# Editing a nanobody against a NIPSNAP family protein

The target was a NIPSNAP family protein from Chloroflexota.

Target sequence: MICFYSNQRKVNVIYELRIYECFAGKLSNLHDRFANHTMKLFEKQGITNIGYWVTDVGPNSNELTYILGFKDAAHRTKSWENFRNDPEWQKVFEESHADGIIVKNVRNQILIPTPYSPVK

Starting nanobody sequence: QVQLVESGGGLVQAGGSLRLSCAASGYTSSIYAMGWFRQAPGKEREGVAAMIYRKDTALYADSVKGRFTISRDKGKNTVYLQMDSLKPEDTATYYCAALIISLDGGPSIQWGQGTQVTVSS

Here is the predicted structure of the unmutated complex.
Amino acid sequence: MICFYSNQRKVNVIYELRIYECFAGKLSNLHDRFANHTMKLFEKQGITNIGYWVTDVGPNSNELTYILGFKDAAHRTKSWENFRNDPEWQKVFEESHADGIIVKNVRNQILIPTPYSPVK
Amino acid sequence: QVQLVESGGGLVQAGGSLRLSCAASGYTSSIYAMGWFRQAPGKEREGVAAMIYRKDTALYADSVKGRFTISRDKGKNTVYLQMDSLKPEDTATYYCAALIISLDGGPSIQWGQGTQVTVSS
């Protein structure tokens, strides 16, 4: 093993799967918020948008599934901190509550690509 | 994690008043907003009132504006819903909800167990 490739110098890309379940009739409101604001605010903070999907066939159709990318775990931690504290995001978040709560539940997973994954 | 406990529900005559309480415990520093929802039999759960913590902004559904008042006790992580001039249409199970900023990301929602409010005509 080449010693200058130590773990201290290696960057491990990680991904975060997030699934938002919406209240009935609110999924379009979530789509509007993401399309008009949230995706750009992620990029502003160095969070990479990987993909966004709706469920076509499955047990729940009223949800948004998306994946974000980060350079490594430290980058993820700092990026979410910066995002939460962004005054522009805070305004968007507050304004979205003027019409009631859109999201009923949120699930996430932190993922590391397998060696054979096309997305690395 | 955050736990929510509602109290204060009951049976009251039309025109009467009730005060609901929702106490939050656990990782309460993560709470961004707290609010009240209600669900009548056969209907979807709907928002009633919310308190956004950062600006102390109170929001109300049109159907309750002027009759209901949301407030909070910052020191106790508790929100209150003062319900005045109650109508039979206000009969529902009332749920407390907390909007939290999870340790690992963006917003998440925690729900209470609910408390019944019944307004007799």
């Amino acid at each position: 093993m080449i010693c200058f490739y130590s773990n201290q110098r290696k960057v491990n890309v990680i991904y975060e799967l997030r699934i938002y379940e919406c209240f009935a009739g609110k999924l379009s409101n979530l789509h509007d918020r993401f399309a008009n604001h949230t995706m750009k605010l992620f990029e502003k903070q160095g969070i990479t948008n990987i993909g966004y999907w709706v469920t076509d066939v499955g047990p729940n159709s009223n949800e948004l599934t998306y994946i974000l990318g980060f350079k490594d775990a430290a980058h993820r931690t700092k990026s979410w901190e910066n995002f939460r504290n962004d005054p522009e995001w805070q305004k968007v978040f507050e304004e979205s509550h003027a019409d009631g709560i859109i999201v009923k539940n949120v699930r996430n997973q932190i993922l590391i690509p397998t060696p054979y994954s096309p997305v690395k | 994690q955050v736990q929510l406990v509602e109290s204060g529900g009951g049976l009251v005559q039309a025109g009467g008043s009730l005060r609901l309480s929702c106490a939050a415990s656990g990782y309460t520093s993560s709470i961004y907003a707290m609010g009240w929802f209600r669900q009548a039999p056969g209907k979807e759960r709907e928002g009633v009132a919310a308190m956004i913590y950062r600006k102390d902004t109170a929001l109300y559904a049109d159907s309750v504006k002027g009759r209901f008042t949301i407030s909070r006790d910052k020191g106790k992580n508790t929100v209150y819903l003062q319900m005045d001039s109650l109508k039979p249409e206000d009969t529902a199970t009332y749920y407390c909800a907390a909007l939290i900023i999870s340790l690992d990301g963006g917003p998440s929602i925690q729900w209470g167990q609910g408390t019944q409010v019944t307004v007799s005509s």

All structures and binding effects described here were computed, not measured.

## Step 1: alanine 33 to isoleucine, glycine 105 to leucine

The binder's Ala33 (CDR1) and Gly105 (CDR3) had no assignable contacts, since the starting design could not be placed reliably. The variant was predicted to bind better and became the parent, the base for further edits.

Ile33 rested on target Phe93 and His97, and the Leu105 backbone hydrogen-bonded to target Arg18. Added hydrophobic bulk probably helped, though neither edit was tested alone.

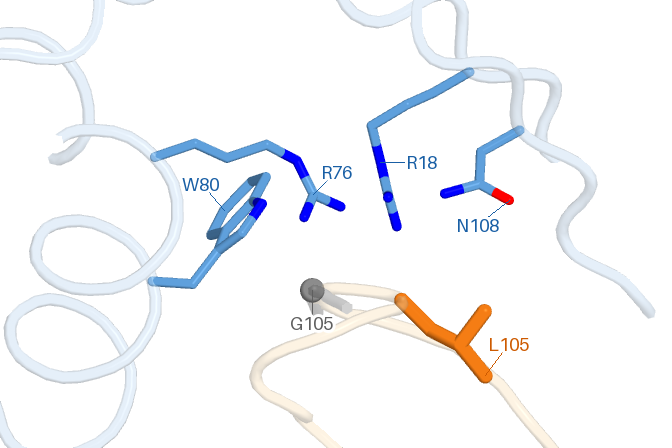
Glycine 105 (gray) to leucine (orange), with target Arg18, Arg76, Trp80 and Asn108 in blue. Each close-up shows one of several predicted models, with close polar atoms joined by dashes; a bond that most other predictions lack is treated as absent in the text.

## Step 2: arginine 54 to leucine, glycine 106 to alanine

In CDR2, Arg54 lay against target Gln90 and formed a salt bridge with Glu94. In CDR3, Gly106 grazed target Arg18, Arg76 and Trp80. With both edits, predicted affinity fell sharply, and the parent stayed.

No reliable pose remained. Leucine cannot form a salt bridge, which may have contributed.

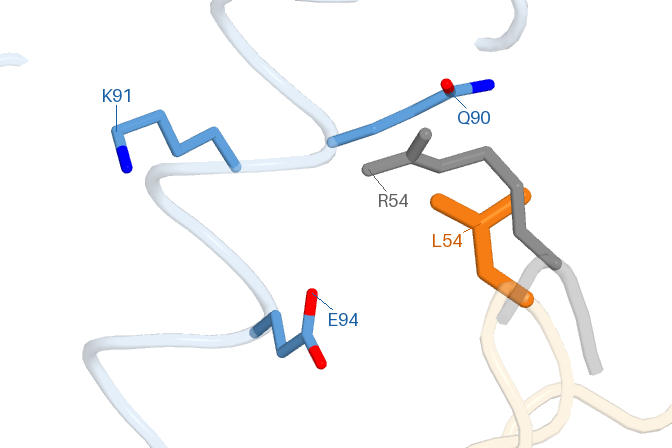
Arginine 54 to leucine, with target Gln90, Lys91 and Glu94.

## Step 3: glycine 106 to arginine

The binder's Gly106 only brushed target Arg18, Arg76 and Trp80. The computed outlook for this edit was positive, and it was kept.

The pose shifted, and Arg106 lay on target strand residues Val106 and Asn108. Binder Leu59 and Ile101 gained contacts, Tyr32 and Leu99 lost some, and Asp104 approached the like-charged target Glu16. The long side chain probably covered surface that glycine could not reach.

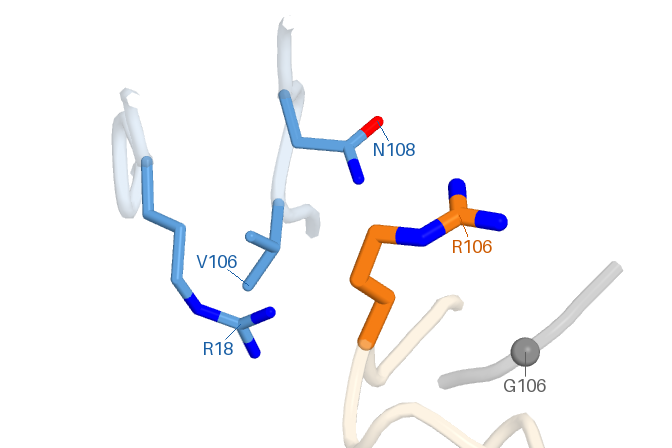
Glycine 106 to arginine, the old binder overlaid on the new pose, with target Arg18, Val106 and Asn108.

## Step 4: leucine 103 to alanine, arginine 106 to threonine

In CDR3, the Leu103 backbone hydrogen-bonded to target Arg84, while Arg106 covered target Val106 and Asn108. Predicted binding was severely impaired, and both edits were dropped.

The variant could not be placed with confidence. Shortening two side chains may have left the loop too little contact surface.

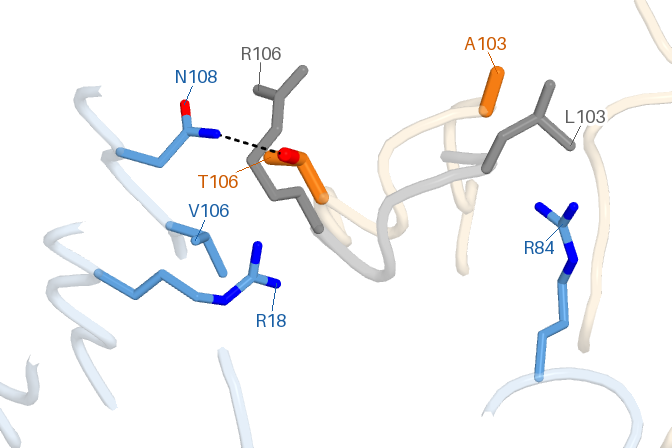
Leucine 103 to alanine and arginine 106 to threonine, with target Arg18, Arg84, Val106 and Asn108.

## Step 5: proline 107 to isoleucine

Pro107 in CDR3 touched target Val103 and Val106, sharing a backbone hydrogen bond with the latter. The variant was predicted to bind better and became the parent.

Ile107 kept both interactions with target Val106 and added a backbone hydrogen bond to Asn105, although binder Ile109 left target Ile101. Unlike proline, isoleucine has a backbone NH and favors an extended conformation, which probably suited pairing with a strand.

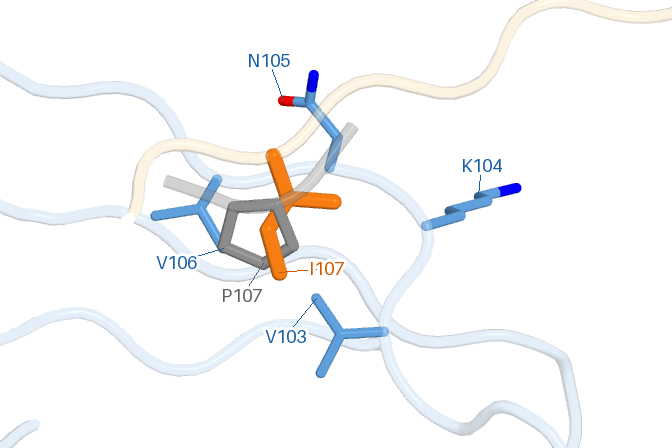
Proline 107 to isoleucine, with target Val103, Lys104, Asn105 and Val106.

## Step 6: arginine 54 to lysine, arginine 106 to glutamine

Binder Arg54 engaged target Gln90 and Glu94, and binder Arg106 lay on target Asn108. With these edits, modelled affinity fell, so the parent stayed.

Lys54 hydrogen-bonded to target Gln90, the Glu94 salt bridge passed to binder Lys55, and Gln106 still touched target Asn108. Such similar contacts did not clearly explain the loss.

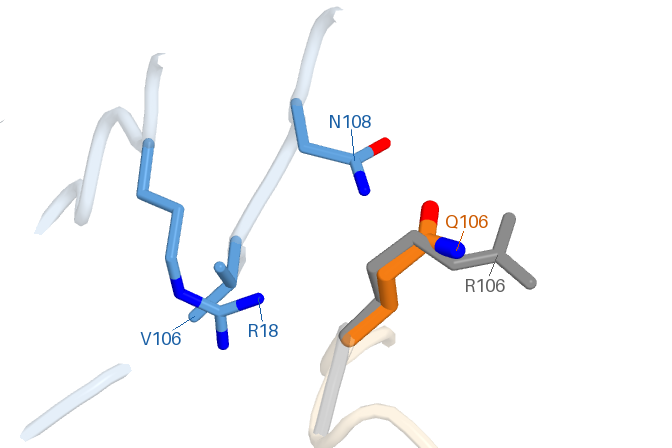
Arginine 106 to glutamine, with target Arg18, Val106 and Asn108.

## Step 7: lysine 55 to arginine

Lys55 in CDR2 made only glancing contact with target Glu94. The predicted outlook was neutral, and the edit was not kept.

Arg55 packed against that glutamate and formed a salt bridge. The cost of stripping water from both charges may have cancelled their attraction.

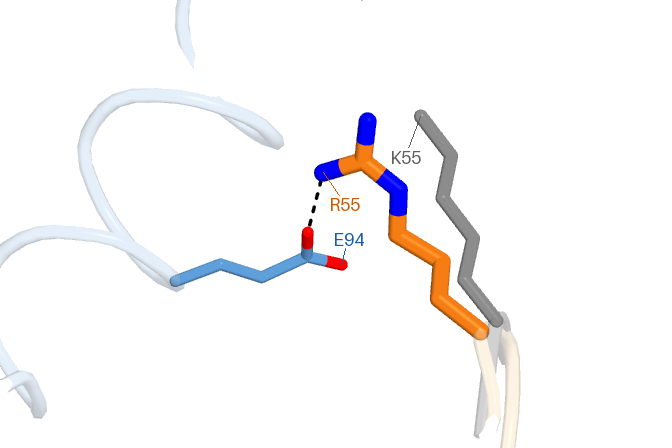
Lysine 55 to arginine, with target Glu94.

## Step 8: isoleucine 33 to methionine, leucine 105 to glycine, isoleucine 107 to serine

In the parent, Ile33 touched target Phe93 and Ile101, Leu105 sat against target Trp80, Phe83 and Arg84, and Ile107 paired with the target strand. Computed binding was greatly impaired, and the edits were discarded.

No dependable pose emerged. Removing two hydrophobic side chains from CDR3 was a plausible cause, though the methionine could also have mattered.

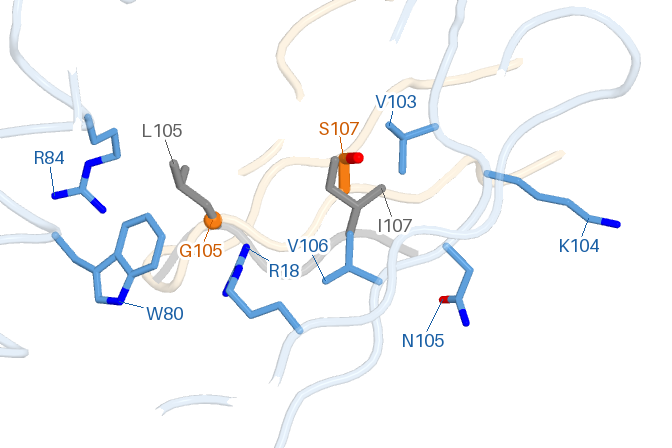
Leucine 105 to glycine and isoleucine 107 to serine, with target residues including Trp80, Arg84, Asn105 and Val106.

## Step 9: leucine 99 to glutamine, isoleucine 109 to tryptophan

In CDR3, Leu99 touched target Ile101, and Ile109 touched target Phe23 and Lys104. The variant was predicted to bind better, and both edits were carried forward.

Trp109 spanned all three target residues and hydrogen-bonded to the target's Val103 backbone, while Gln99 only skimmed the surface. Binder Ile52, Lys55 and Asp104 gained contacts, and Phe37 and Trp111 each lost one. Tryptophan's broad ring and NH donor plausibly suited this site, although its effect was not isolated.

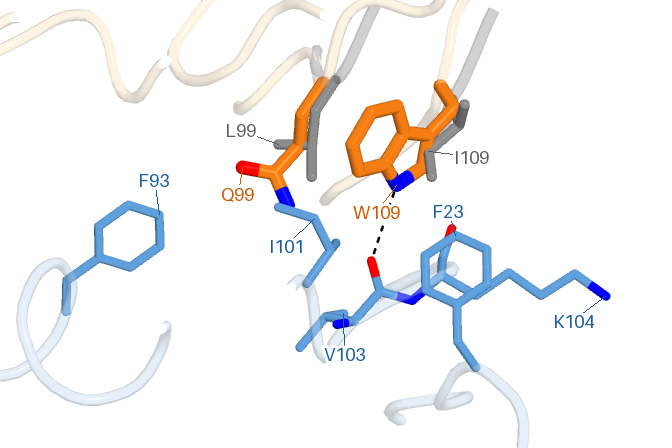
Leucine 99 to glutamine and isoleucine 109 to tryptophan, with target Phe23, Phe93, Ile101, Val103 and Lys104.

## Step 10: arginine 54 to valine, isoleucine 101 to leucine

Binder Arg54 engaged target Gln90 and Glu94, while the binder's own Ile101, in CDR3, touched target Phe93. Expected affinity fell with this pair, and the parent stayed.

Val54 still touched target Gln90 but made no salt bridge, and Leu101 had no stable partner. The lost charge pair may have mattered, and new packing by binder Ile52 and Ile107 apparently did not compensate.

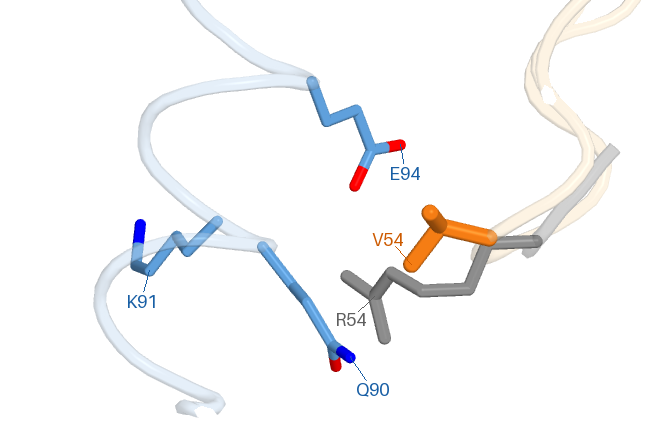
Arginine 54 to valine, with target Gln90, Lys91 and Glu94.

## Step 11: tyrosine 32 to phenylalanine

Tyr32 in CDR1 leaned on target Phe93. The computed outlook was neutral, so tyrosine stayed.

Phe32 additionally reached target Arg84 and Trp89, while CDR3 gained some hydrogen bonds and lost others. The hydroxyl seemed dispensable, and the exchanges probably balanced.

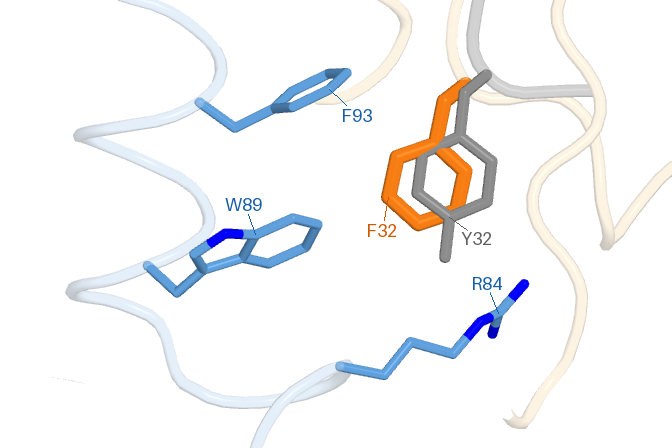
Tyrosine 32 to phenylalanine, with target Arg84, Trp89 and Phe93.

## Step 12: lysine 55 to arginine, arginine 106 to glycine, isoleucine 107 to alanine

In the parent, Lys55 touched target Glu94, Arg106 touched target Asn108, and Ile107 engaged target Val103, Asn105 and Val106. Predicted binding was strongly impaired, and none of the edits was kept.

Arg55 formed a salt bridge with target Glu94, but Gly106 scarcely reached the strand and Ala107 held only target Val106. Binder Tyr32, Ile52 and Ile101 also lost packing. Since Arg55 alone had been neutral, the two shortened side chains were the likelier cause.

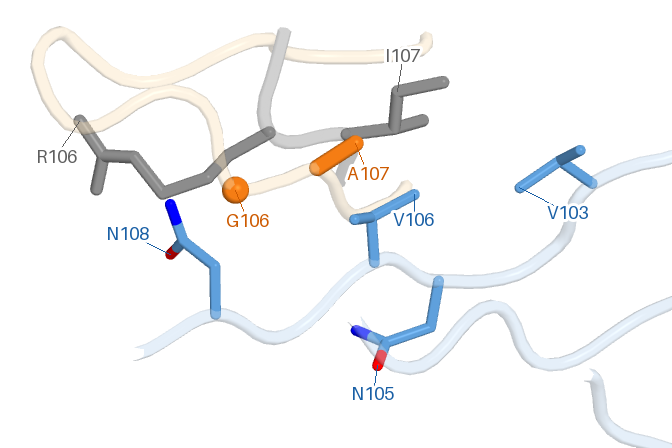
Arginine 106 to glycine and isoleucine 107 to alanine, with target Val103, Asn105, Val106 and Asn108.

## Step 13: serine 29 to aspartate, tyrosine 53 to isoleucine, isoleucine 101 to valine

Ser29 (CDR1) and Tyr53 (CDR2) had no lasting target contacts, while binder Ile101 touched target Phe93. The variant was predicted to bind better and became the parent.

None of the new residues touched the target consistently. Framework Phe37 regained contact with target Ile101 as binder Ile33 lost it. These contacts did not explain the gain.

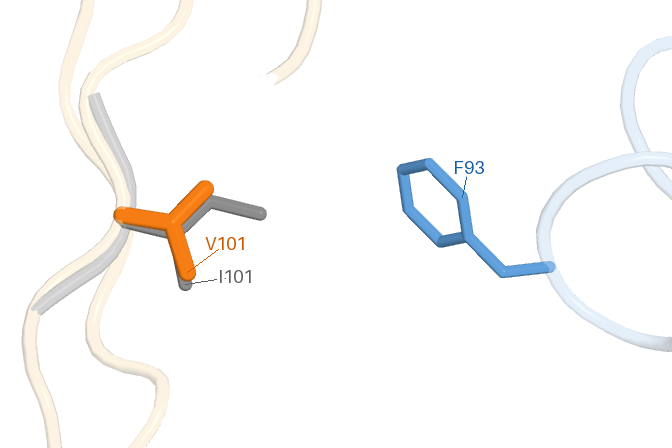
Isoleucine 101 to valine, with target Phe93.

## Step 14: isoleucine 52 to arginine

Ile52 in CDR2 nestled against target helix residues Phe93, Glu94 and His97. With arginine there, predicted affinity fell steeply, and the edit was dropped.

Arg52 made a salt bridge and a hydrogen bond with target Glu94, but both it and binder Ile33 lost target Phe93 and His97. Binder Thr57 also lost its bond to that glutamate. The new charge pair apparently could not replace the hydrophobic packing.

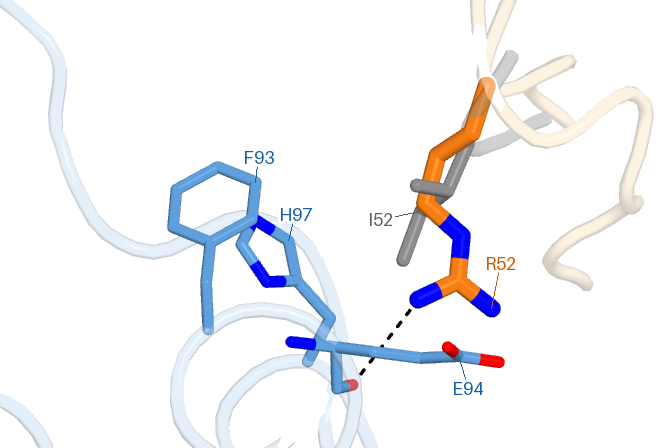
Isoleucine 52 to arginine, with target Phe93, Glu94 and His97.

## Step 15: aspartate 104 to arginine, arginine 106 to lysine

Asp104 in CDR3 formed a salt bridge with target Arg76, touched Trp80 and Arg18, and sat near Glu16. Binder Arg106 lay on target Asn108. The modelled outlook was strongly negative, and the parent stayed.

Lys106 kept that contact. Arg104 gained a hydrogen bond to target Thr77 but put positive charge beside target Arg76, probably turning attraction into repulsion.

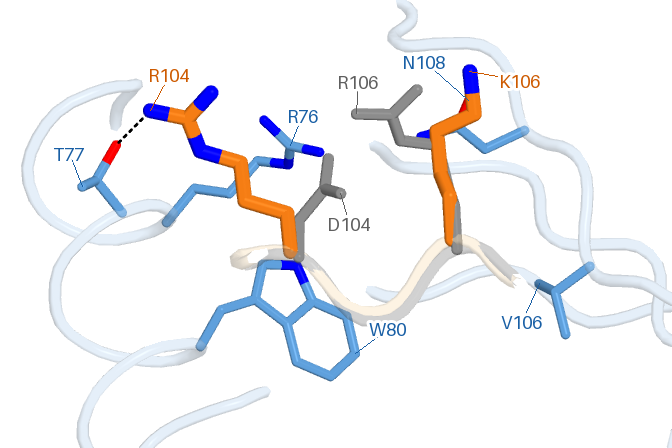
Aspartate 104 to arginine and arginine 106 to lysine, with target Arg76, Thr77, Trp80, Val106 and Asn108.

## Step 16: aspartate 104 to methionine, leucine 105 to lysine

Binder Asp104 paired with target Arg76, and binder Leu105 sat against target Trp80, Phe83 and Arg84. Predicted binding was badly impaired, and both edits were discarded.

Met104 made backbone hydrogen bonds to target Arg76 and Asn108 but no salt bridge. Lys105 packed only against target Trp80, and binder Leu103 lost target Arg84. Losing the charge pair and the hydrophobic fit may both have contributed.

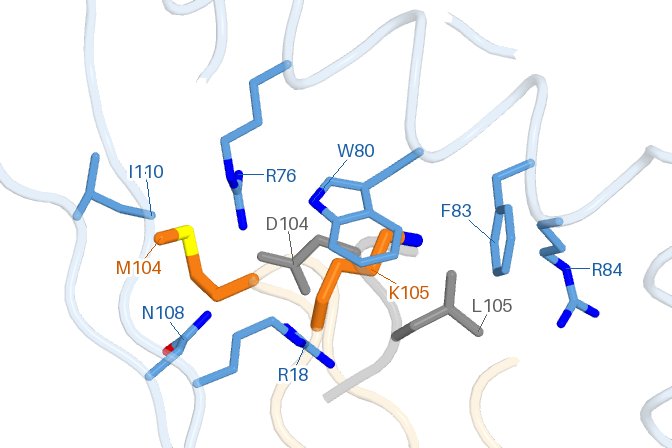
Aspartate 104 to methionine and leucine 105 to lysine, with target residues including Arg76, Trp80, Phe83 and Arg84.

## Step 17: leucine 103 to threonine

Binder Leu103 rested on target Arg84 and hydrogen-bonded to it through the backbone. The variant was predicted to bind about as well, and leucine stayed.

Thr103 kept both interactions, suggesting that neither required leucine specifically.

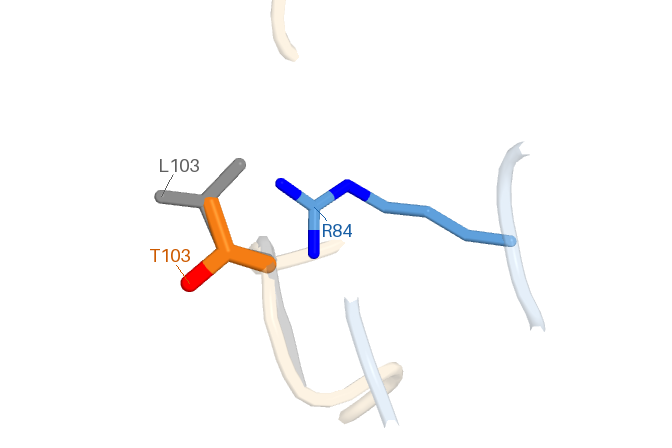
Leucine 103 to threonine, with target Arg84.

## The final design

The best design came from step 13 and was predicted to bind far better than the start, with a confidently modelled interface. It carried Asp29, Ile33, Ile53, Gln99, Val101, Leu105, Arg106, Ile107 and Trp109.

Final sequence: QVQLVESGGGLVQAGGSLRLSCAASGYTDSIYIMGWFRQAPGKEREGVAAMIIRKDTALYADSVKGRFTISRDKGKNTVYLQMDSLKPEDTATYYCAAQIVSLDLRISWQWGQGTQVTVSS

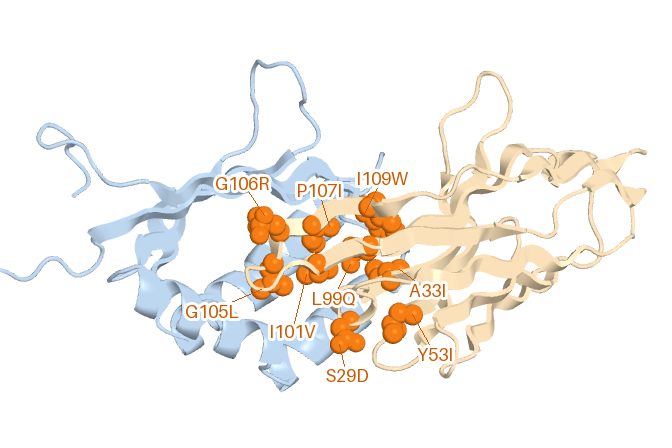
The final complex, with the target pale blue, the binder pale orange and side chains that differ from the start as orange spheres.

## What the target wanted from a binder

In CDR3, the predictions favored an acidic residue at 104 beside target Arg76, and a hydrophobic one at 105 against target Trp80 and Phe83. Along the target strand they favored arginine at binder position 106 and isoleucine at 107, the only gains traced to single edits. A large aromatic at 109 appeared to suit target Phe23, Ile101 and Lys104.

In CDR1 and CDR2, they favored hydrophobic side chains at 33 and 52 against target Phe93 and His97, and arginine at 54 beside target Gln90. That arginine was never edited alone, and its salt bridge was absent from the final model. Binder positions 32, 55 and 103 tolerated phenylalanine, arginine and threonine, respectively.

The predictions disfavored variants that shrank binder residues 105 to 107, replaced the acid at 104, or put charge at 52 or 105. Adding salt bridges to target Glu94 brought no predicted gain, and a variant that traded hydrophobic packing for one fared far worse.